# Minibinder design against a cyanobacterial DUF3944 protein

The target was a DUF3944 domain-containing protein from Cyanobacteriota.

Target sequence: MTKLTSEEISNLRSELANNPEALEALDVIEEWDGDLADAAESLATRNGIEGVENNADLRWFTEILRQCHGHICQPKYKKFRENYLPALIGVVAEFLAGSLKFKPLVAGLIATPVAIYIEKEGMENFCKSYDPNA

Starting binder sequence: RTVRDVLERLDVSDPKARIAVEAGRAVLDRPELPPSFQEENGFKVYITPDRVRMTLKNDDAILDIRAYSDGTARAVFYDKETGESTVKKVQLPQ

This is the structural model for those sequences.
Amino acid sequence: MTKLTSEEISNLRSELANNPEALEALDVIEEWDGDLADAAESLATRNGIEGVENNADLRWFTEILRQCHGHICQPKYKKFRENYLPALIGVVAEFLAGSLKFKPLVAGLIATPVAIYIEKEGMENFCKSYDPNA
Amino acid sequence: RTVRDVLERLDVSDPKARIAVEAGRAVLDRPELPPSFQEENGFKVYITPDRVRMTLKNDDAILDIRAYSDGTARAVFYDKETGESTVKKVQLPQ
């Protein structure tokens, strides 16, 4: 379970100050003591997504990360540099809305904890961890 | 039958379930609950070896309770009309 510190949340608010959906997601992350998975699942529950609690063996957040892997790990995204979080949020939101059929507002909210998770893991580590051929 | 009544009736032999119930009761200890919380309809309880989740989601509010094997629980009551959250935390002694 990846948890953000209060300092990390404060820094992210500054970095994402022009993204109101991201700021709303950070408020929920703070409500859940910085826990990205709990926050993402709470955001999903608040916004009418079904099945968040139904999987006995696999957390919903982990399943979302697995589904994002094929999209995020394409070569065109692996060359993102430092300070790529705002762009990564957008890429994840497009996938959630387009492929997983989330409403655009909901996609923007969920994309924030997903992108933060990927950034903290590092793109290379995330893509290795979720590679079905590794 | 209310969400409070359901919480009072749960078998809490599982320590995670017990602290989830405590957190839920604490966050629902308020002067007034929306009418949608006077019934248990839509209240979901999910207990696994590693976690507990309890939710009620409707037009007025969201109740979201989570507890884990590390002895922590947190309950959030989110009021959809005001956009305000109330948070209660329960932790087992180390």

All structures and binding effects described here were computed, not measured.

## Step 1

The binder received R51->Q, I62->N and V76->R. R51 had sat against the target's similarly charged R59, while strand residues I62 and V76 had touched target R46 and W32, respectively.

Predicted binding under these mutations was severely impaired. No reliable bound arrangement emerged. Replacing two hydrophobic side chains with polar ones may have spoiled the packing, but no single mutation could be blamed.

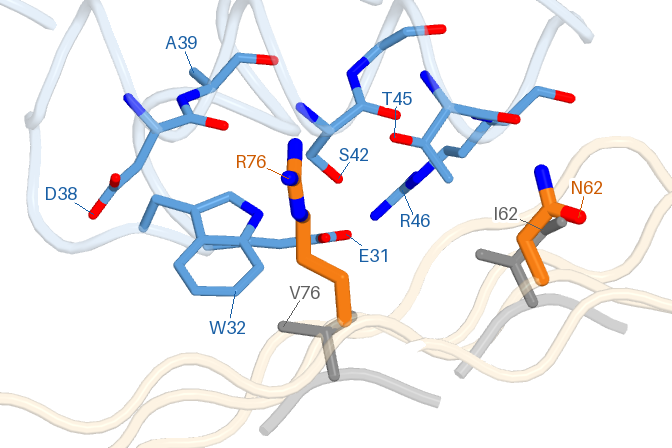
V76->R and I62->N, laid onto the earlier pose near target W32, S42 and R46, with old side chains gray, new ones orange and target residues blue. Each close-up shows one of several predicted models, with close polar atoms joined by dashes; the text follows the consensus of the predictions, so the two can differ.

## Step 2

R74->G removed a side chain from binder strand 5. The arginine had formed a salt bridge with target D33, lain against W32 and hydrogen-bonded to the E31 backbone.

The prediction for R74->G: a much worse binder. The complex could not be modelled with confidence. Glycine offers neither charge nor reach and tends to destabilize strands, so the result suggested that R74 was an anchor.

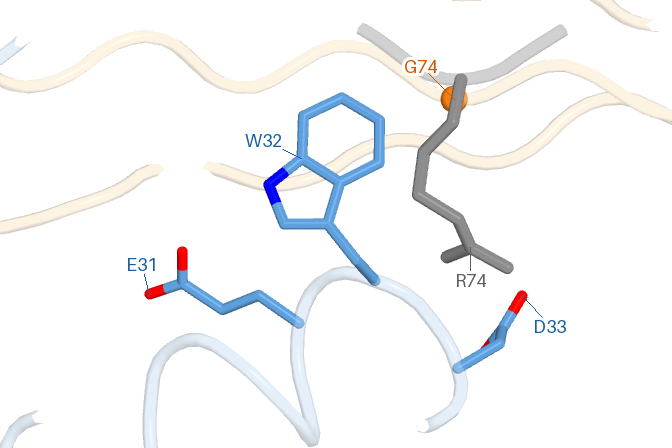
R74->G beside target E31, W32 and D33.

## Step 3

This step combined Y46->E, R74->E and V87->F. Y46, on binder strand 2, had lain along the target's E53 to A56 loop, hydrogen-bonding to its backbone. R74 had paired with target D33, and V87 had touched target E31.

Predicted affinity for the target worsened sharply, and the binder's placement was uncertain. A glutamate facing D33 would probably be repelled, although the other mutations may have contributed.

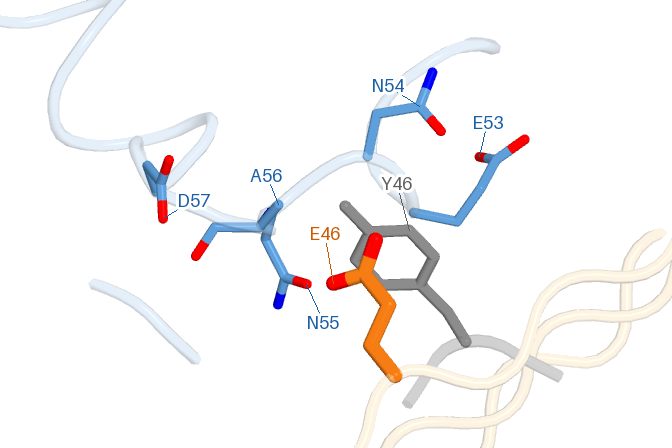
Y46->E at the target's E53 to D57 stretch.

## Step 4

The mutations were Y46->W, R66->L and R74->S. R66, on binder strand 4, had bridged to target E41 and touched W32 and D38. Y46 had covered the target's E53 loop, and R74 had held target E31 to D33.

The combination was computed to be unfavorable, with no dependable pose. Removing two positive charges opposite an acidic surface was a plausible cause.

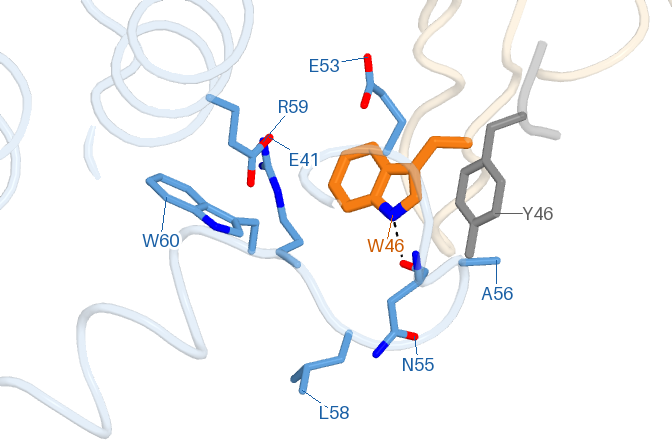
Y46->W among target E53, N55, A56 and R59.

## Step 5

R66->W alone replaced the binder arginine that had contacted target W32, D38 and E41.

Modelled binding under R66->W was greatly impaired. No trustworthy complex was available to explain why, but the rigid, bulky ring may have fitted poorly, besides giving up the salt bridge.

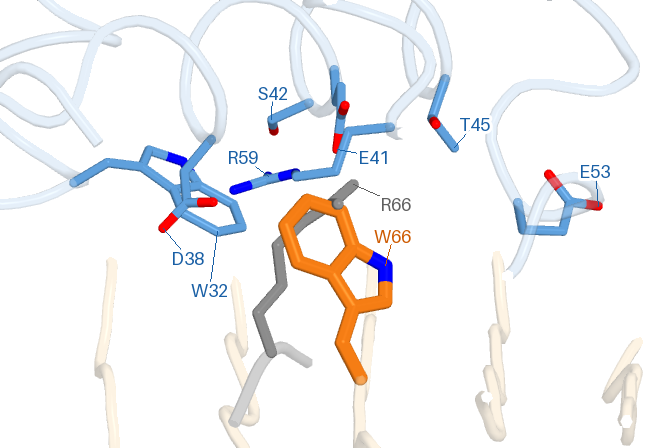
R66->W with target W32, D38 and E41.

## Step 6

Y68->D changed a tyrosine on binder strand 4 that had rested against target D38 and hydrogen-bonded to it.

Y68->D gave essentially no change in predicted binding, and the starting design remained the current lead. D68 sat near the target's negative D35 and D38, while binder D70 gained a salt bridge to target K3. That gain may have offset the repulsion, or the tyrosine may have contributed little.

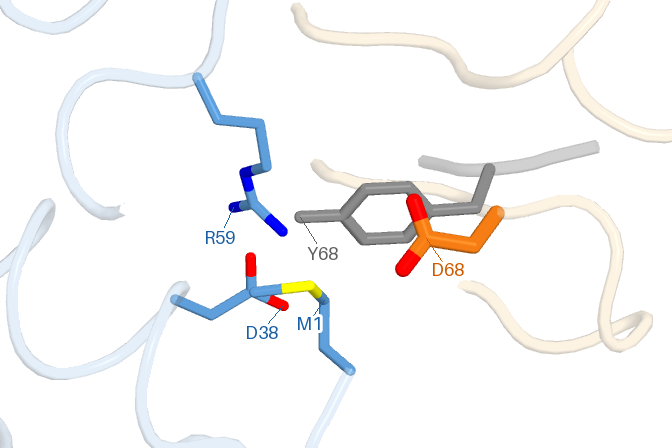
Y68->D near target M1, D38 and R59.

## Step 7

R51->K, Y68->K and R74->W were made together. On the target, the first position had touched R59, the second D38, and the third E31 to D33.

Expected affinity for the target worsened. The binder shifted: K51 paired with target D38, K68 only grazed target W32, and W74 touched W32 without arginine's hydrogen bond or salt bridge. Losing those polar links was a likely cost, consistent with step 2.

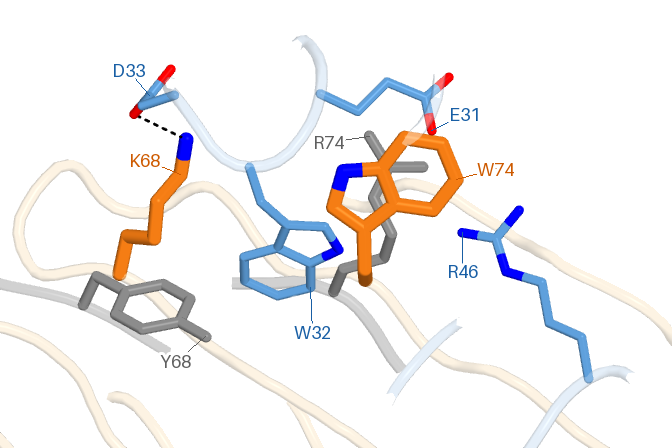
R74->W and Y68->K near target E31, W32 and D33, with the old binder laid onto the new pose.

## Step 8

Y68->K was made alone, replacing the binder tyrosine that had hydrogen-bonded to target D38.

The mutation was predicted to be favorable, and this variant became the current lead. K68 formed salt bridges with target D35 and D38, though binder Y46 lost its hydrogen bond to the target's N54 backbone. A flexible, positive side chain apparently suited this acidic pair. In step 7, the accompanying mutations had probably masked the benefit.

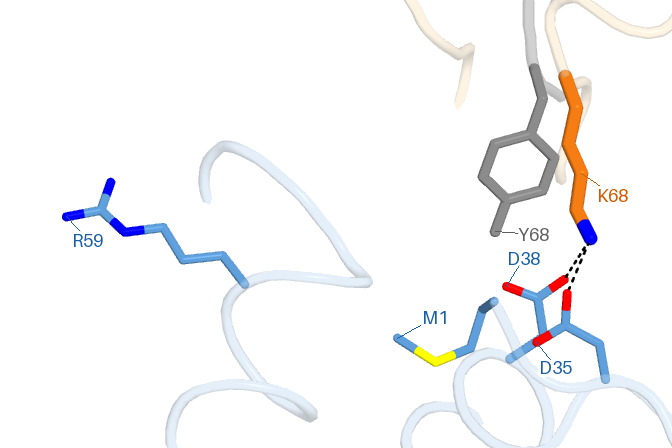
Y68->K with target D35, D38 and R59.

## Step 9

The current lead received R53->Y, Y78->T and K80->G. R53, on strand 3, had hydrogen-bonded to target T45 and touched target E53. Y78 had leaned on target R46, which K80 had only brushed.

Binding under these mutations was predicted to be heavily impaired. Y53 still touched target E53 but lacked the hydrogen bond, T78 hardly reached R46, and G80 made no lasting contact. A looser hold on the target helix carrying T45 and R46 may have been responsible.

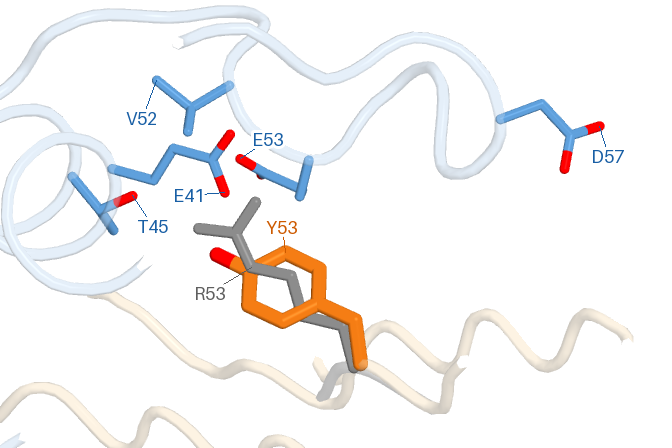
R53->Y facing target E41, T45 and E53.

## Step 10

This step made Y46->F, R66->N and V87->Y. In the current lead, Y46 had contacted target E53 and N54, R66 had bridged to target D38 and E41, and V87, on strand 6, had touched target E31.

The computed result: a better binder, which became the current lead. In a shifted pose, F46 lay against target E53, N54 and A56, and N66 kept only the contact with target W32. Y87 hydrogen-bonded to the target's E31 backbone and spread over E31, W32 and R46. That wider coverage may have outweighed the lost salt bridges, but the mutations were not tested separately.

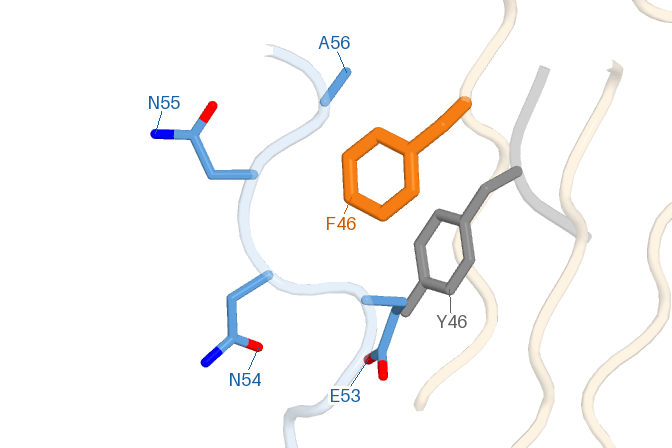
Y46->F along target E53, N54, N55 and A56.

## Step 11

D64->Q lengthened and neutralized a residue on binder strand 4 that had only skimmed target T45 and V52.

Modelled affinity for the target worsened. Q64 hydrogen-bonded to target S42 and touched W32 and T45, but the binder moved, separating its I62 from target G48 and its V76 from target T45. With gains as well as losses, the contacts did not clearly explain the decline.

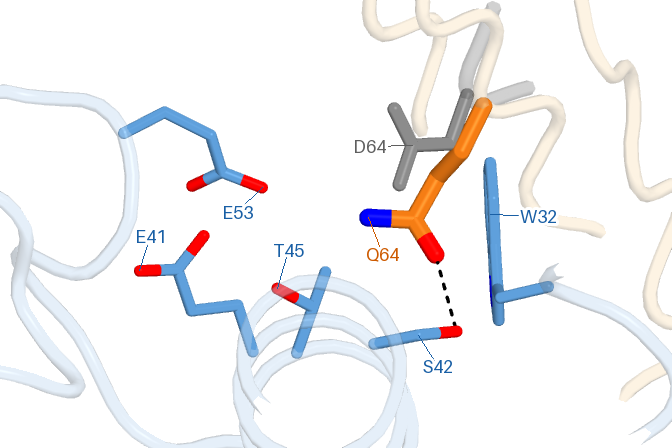
D64->Q near target W32, S42 and T45, with the old binder superimposed on the new pose.

## Step 12

The mutations were R9->S, R51->E and Y87->V. R9, in binder helix 1, had made no stable target contact. R51 had by now paired with target D38, close to R59, and Y87 had covered target E31, W32 and R46.

The set was strongly unfavorable in the prediction. The pose changed, and E51 bridged to target R59 but faced the negative D38. V87 reached only target E31, and S9 stayed uninvolved. Both repulsion and lost aromatic packing could have mattered.

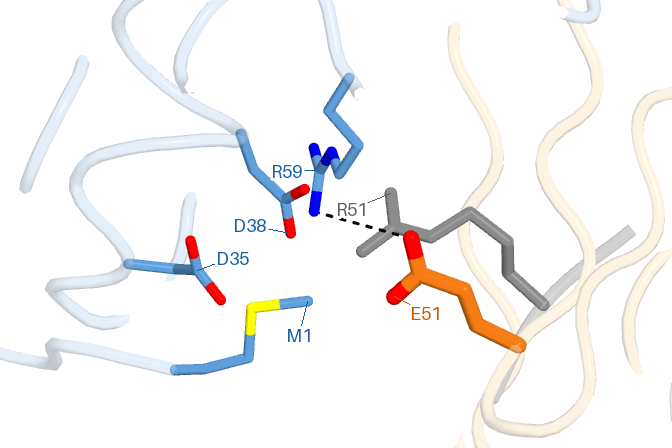
R51->E with target D35, D38 and R59.

## Step 13

F46->Y, I62->T and D70->T came next. F46 had rested on the target's E53 loop, I62 had touched target T45 and G48, and loop residue D70 had sat near the target's like-charged D33.

Computed binding under these mutations was badly impaired. The binder repositioned, with Y46 on target E53 and N55, T62 on target R46, and V76 parted from target T45 and R46. Any relief of repulsion at position 70 seemed too small to repay the disturbed packing.

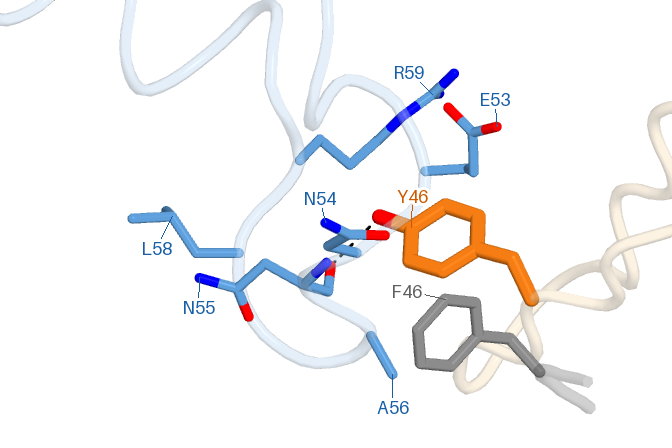
F46->Y beside target E53, N54, N55 and A56.

## Step 14

N66->W, V76->H and S85->W placed rings on binder strands 4, 5 and 6. N66 had touched target W32, V76 target T45 and R46, and S85 target R46.

The predicted outcome: a far worse binder, with no convincing docked position. Crowding between the sheet and the target was a reasonable guess, especially as tryptophan at 66 had also fared poorly alone.

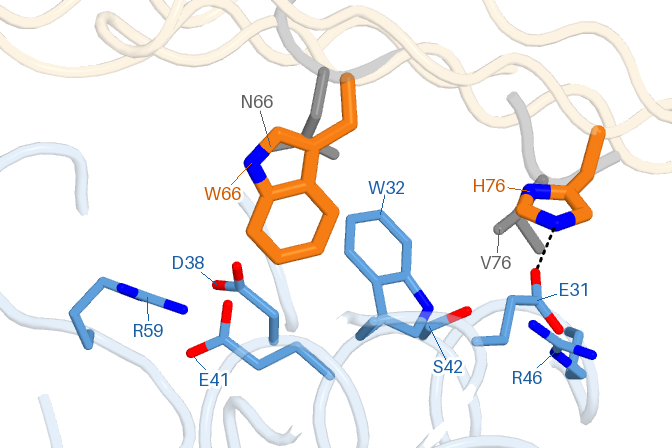
V76->H and N66->W among target W32, D38, S42 and R46.

## Step 15

R51->E and Y87->V were combined with K80->A. Binder R51 and K80 had formed salt bridges with target D38 and E50, respectively, and Y87 had spanned target E31, W32 and R46.

Predicted affinity fell steeply, and the bound pose was unresolved. The overlap with step 12 pointed toward R51->E, Y87->V or both, without distinguishing them.

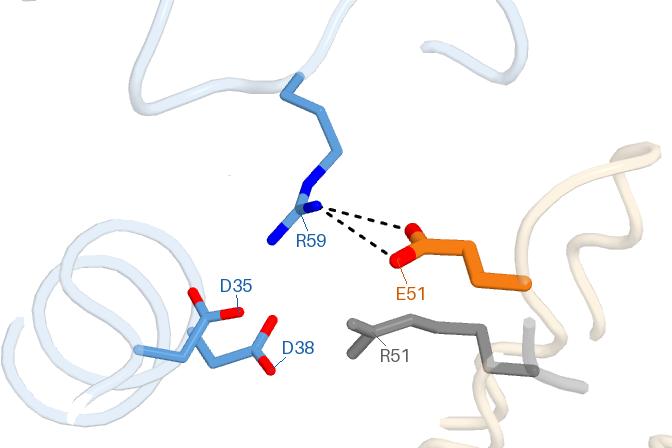
R51->E near target D35, D38 and R59.

## Step 16

The current lead, still from step 10, received D64->Q, N66->R and K80->S. D64 had scarcely met target T45 and V52, N66 had touched target W32, and K80 had paired with target E50.

The combination was predicted to be highly favorable and became the current lead. Q64 touched target W32 and hydrogen-bonded to S42, R66 bridged to target D38 and E53, and S80 had no persistent contact. The binder shifted, bringing its P49 and R53 to target A56 while its R51 and R53 lost their salt bridges. Since D64->Q alone had hurt, its value probably depended on the accompanying mutations, perhaps through a pose supported by R66.

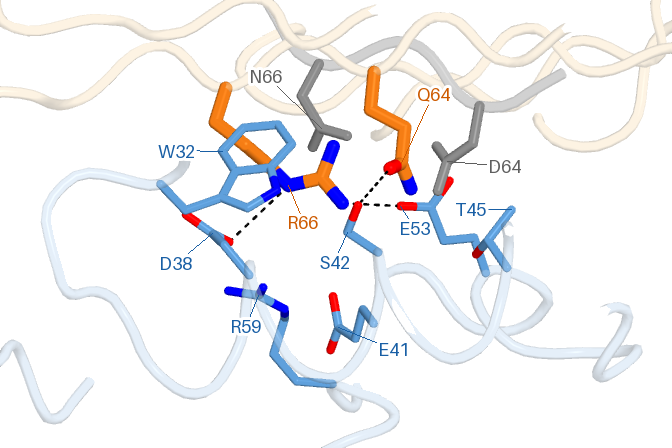
N66->R and D64->Q with target W32, D38, S42 and E53.

## Final design

The step 16 design was the best overall, with a confidently modelled interface and far better predicted binding than the start. It carried Y46->F, D64->Q, Y68->K, K80->S and V87->Y, and position 66 had returned to arginine.

Final binder sequence: RTVRDVLERLDVSDPKARIAVEAGRAVLDRPELPPSFQEENGFKVFITPDRVRMTLKNDDAILQIRAKSDGTARAVFYDSETGESTYKKVQLPQ

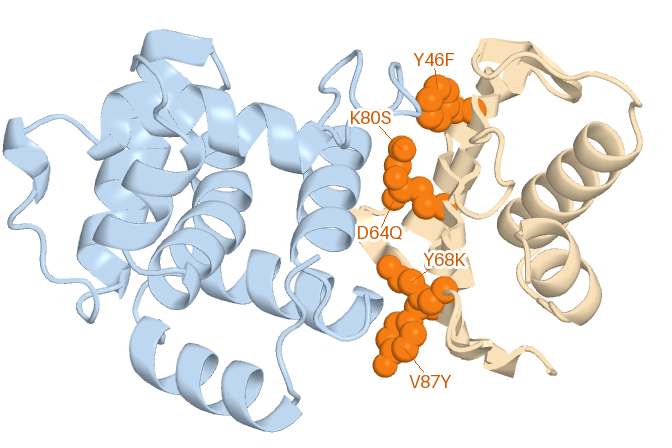
The final complex, with the target pale blue, the binder pale orange and side chains that differ from the start as orange spheres.

## What the predictions favored

The predictions favored a binder sheet presenting long, positive side chains to the acidic surface around target W32. The clearest evidence was for R74, facing target D33 and the E31 backbone, and K68, facing target D35 and D38. The best design also paired R66 with a neutral hydrogen-bonding Q64, although asparagine at 66 had been workable in one combination.

Around this core, the favored binder had aromatic residues at 46 (phenylalanine, on the target's E53 loop), 78 (tyrosine, on target R46) and 87 (tyrosine, on target E31). It kept compact hydrophobic residues at 62 and 76, and arginine at 53. Support for these choices came only from combined mutations.

The changes to avoid were replacing R74 and putting tryptophan at 66. Less certainly, the predictions also disfavored glutamate at 51 and polar residues at 62 or 76.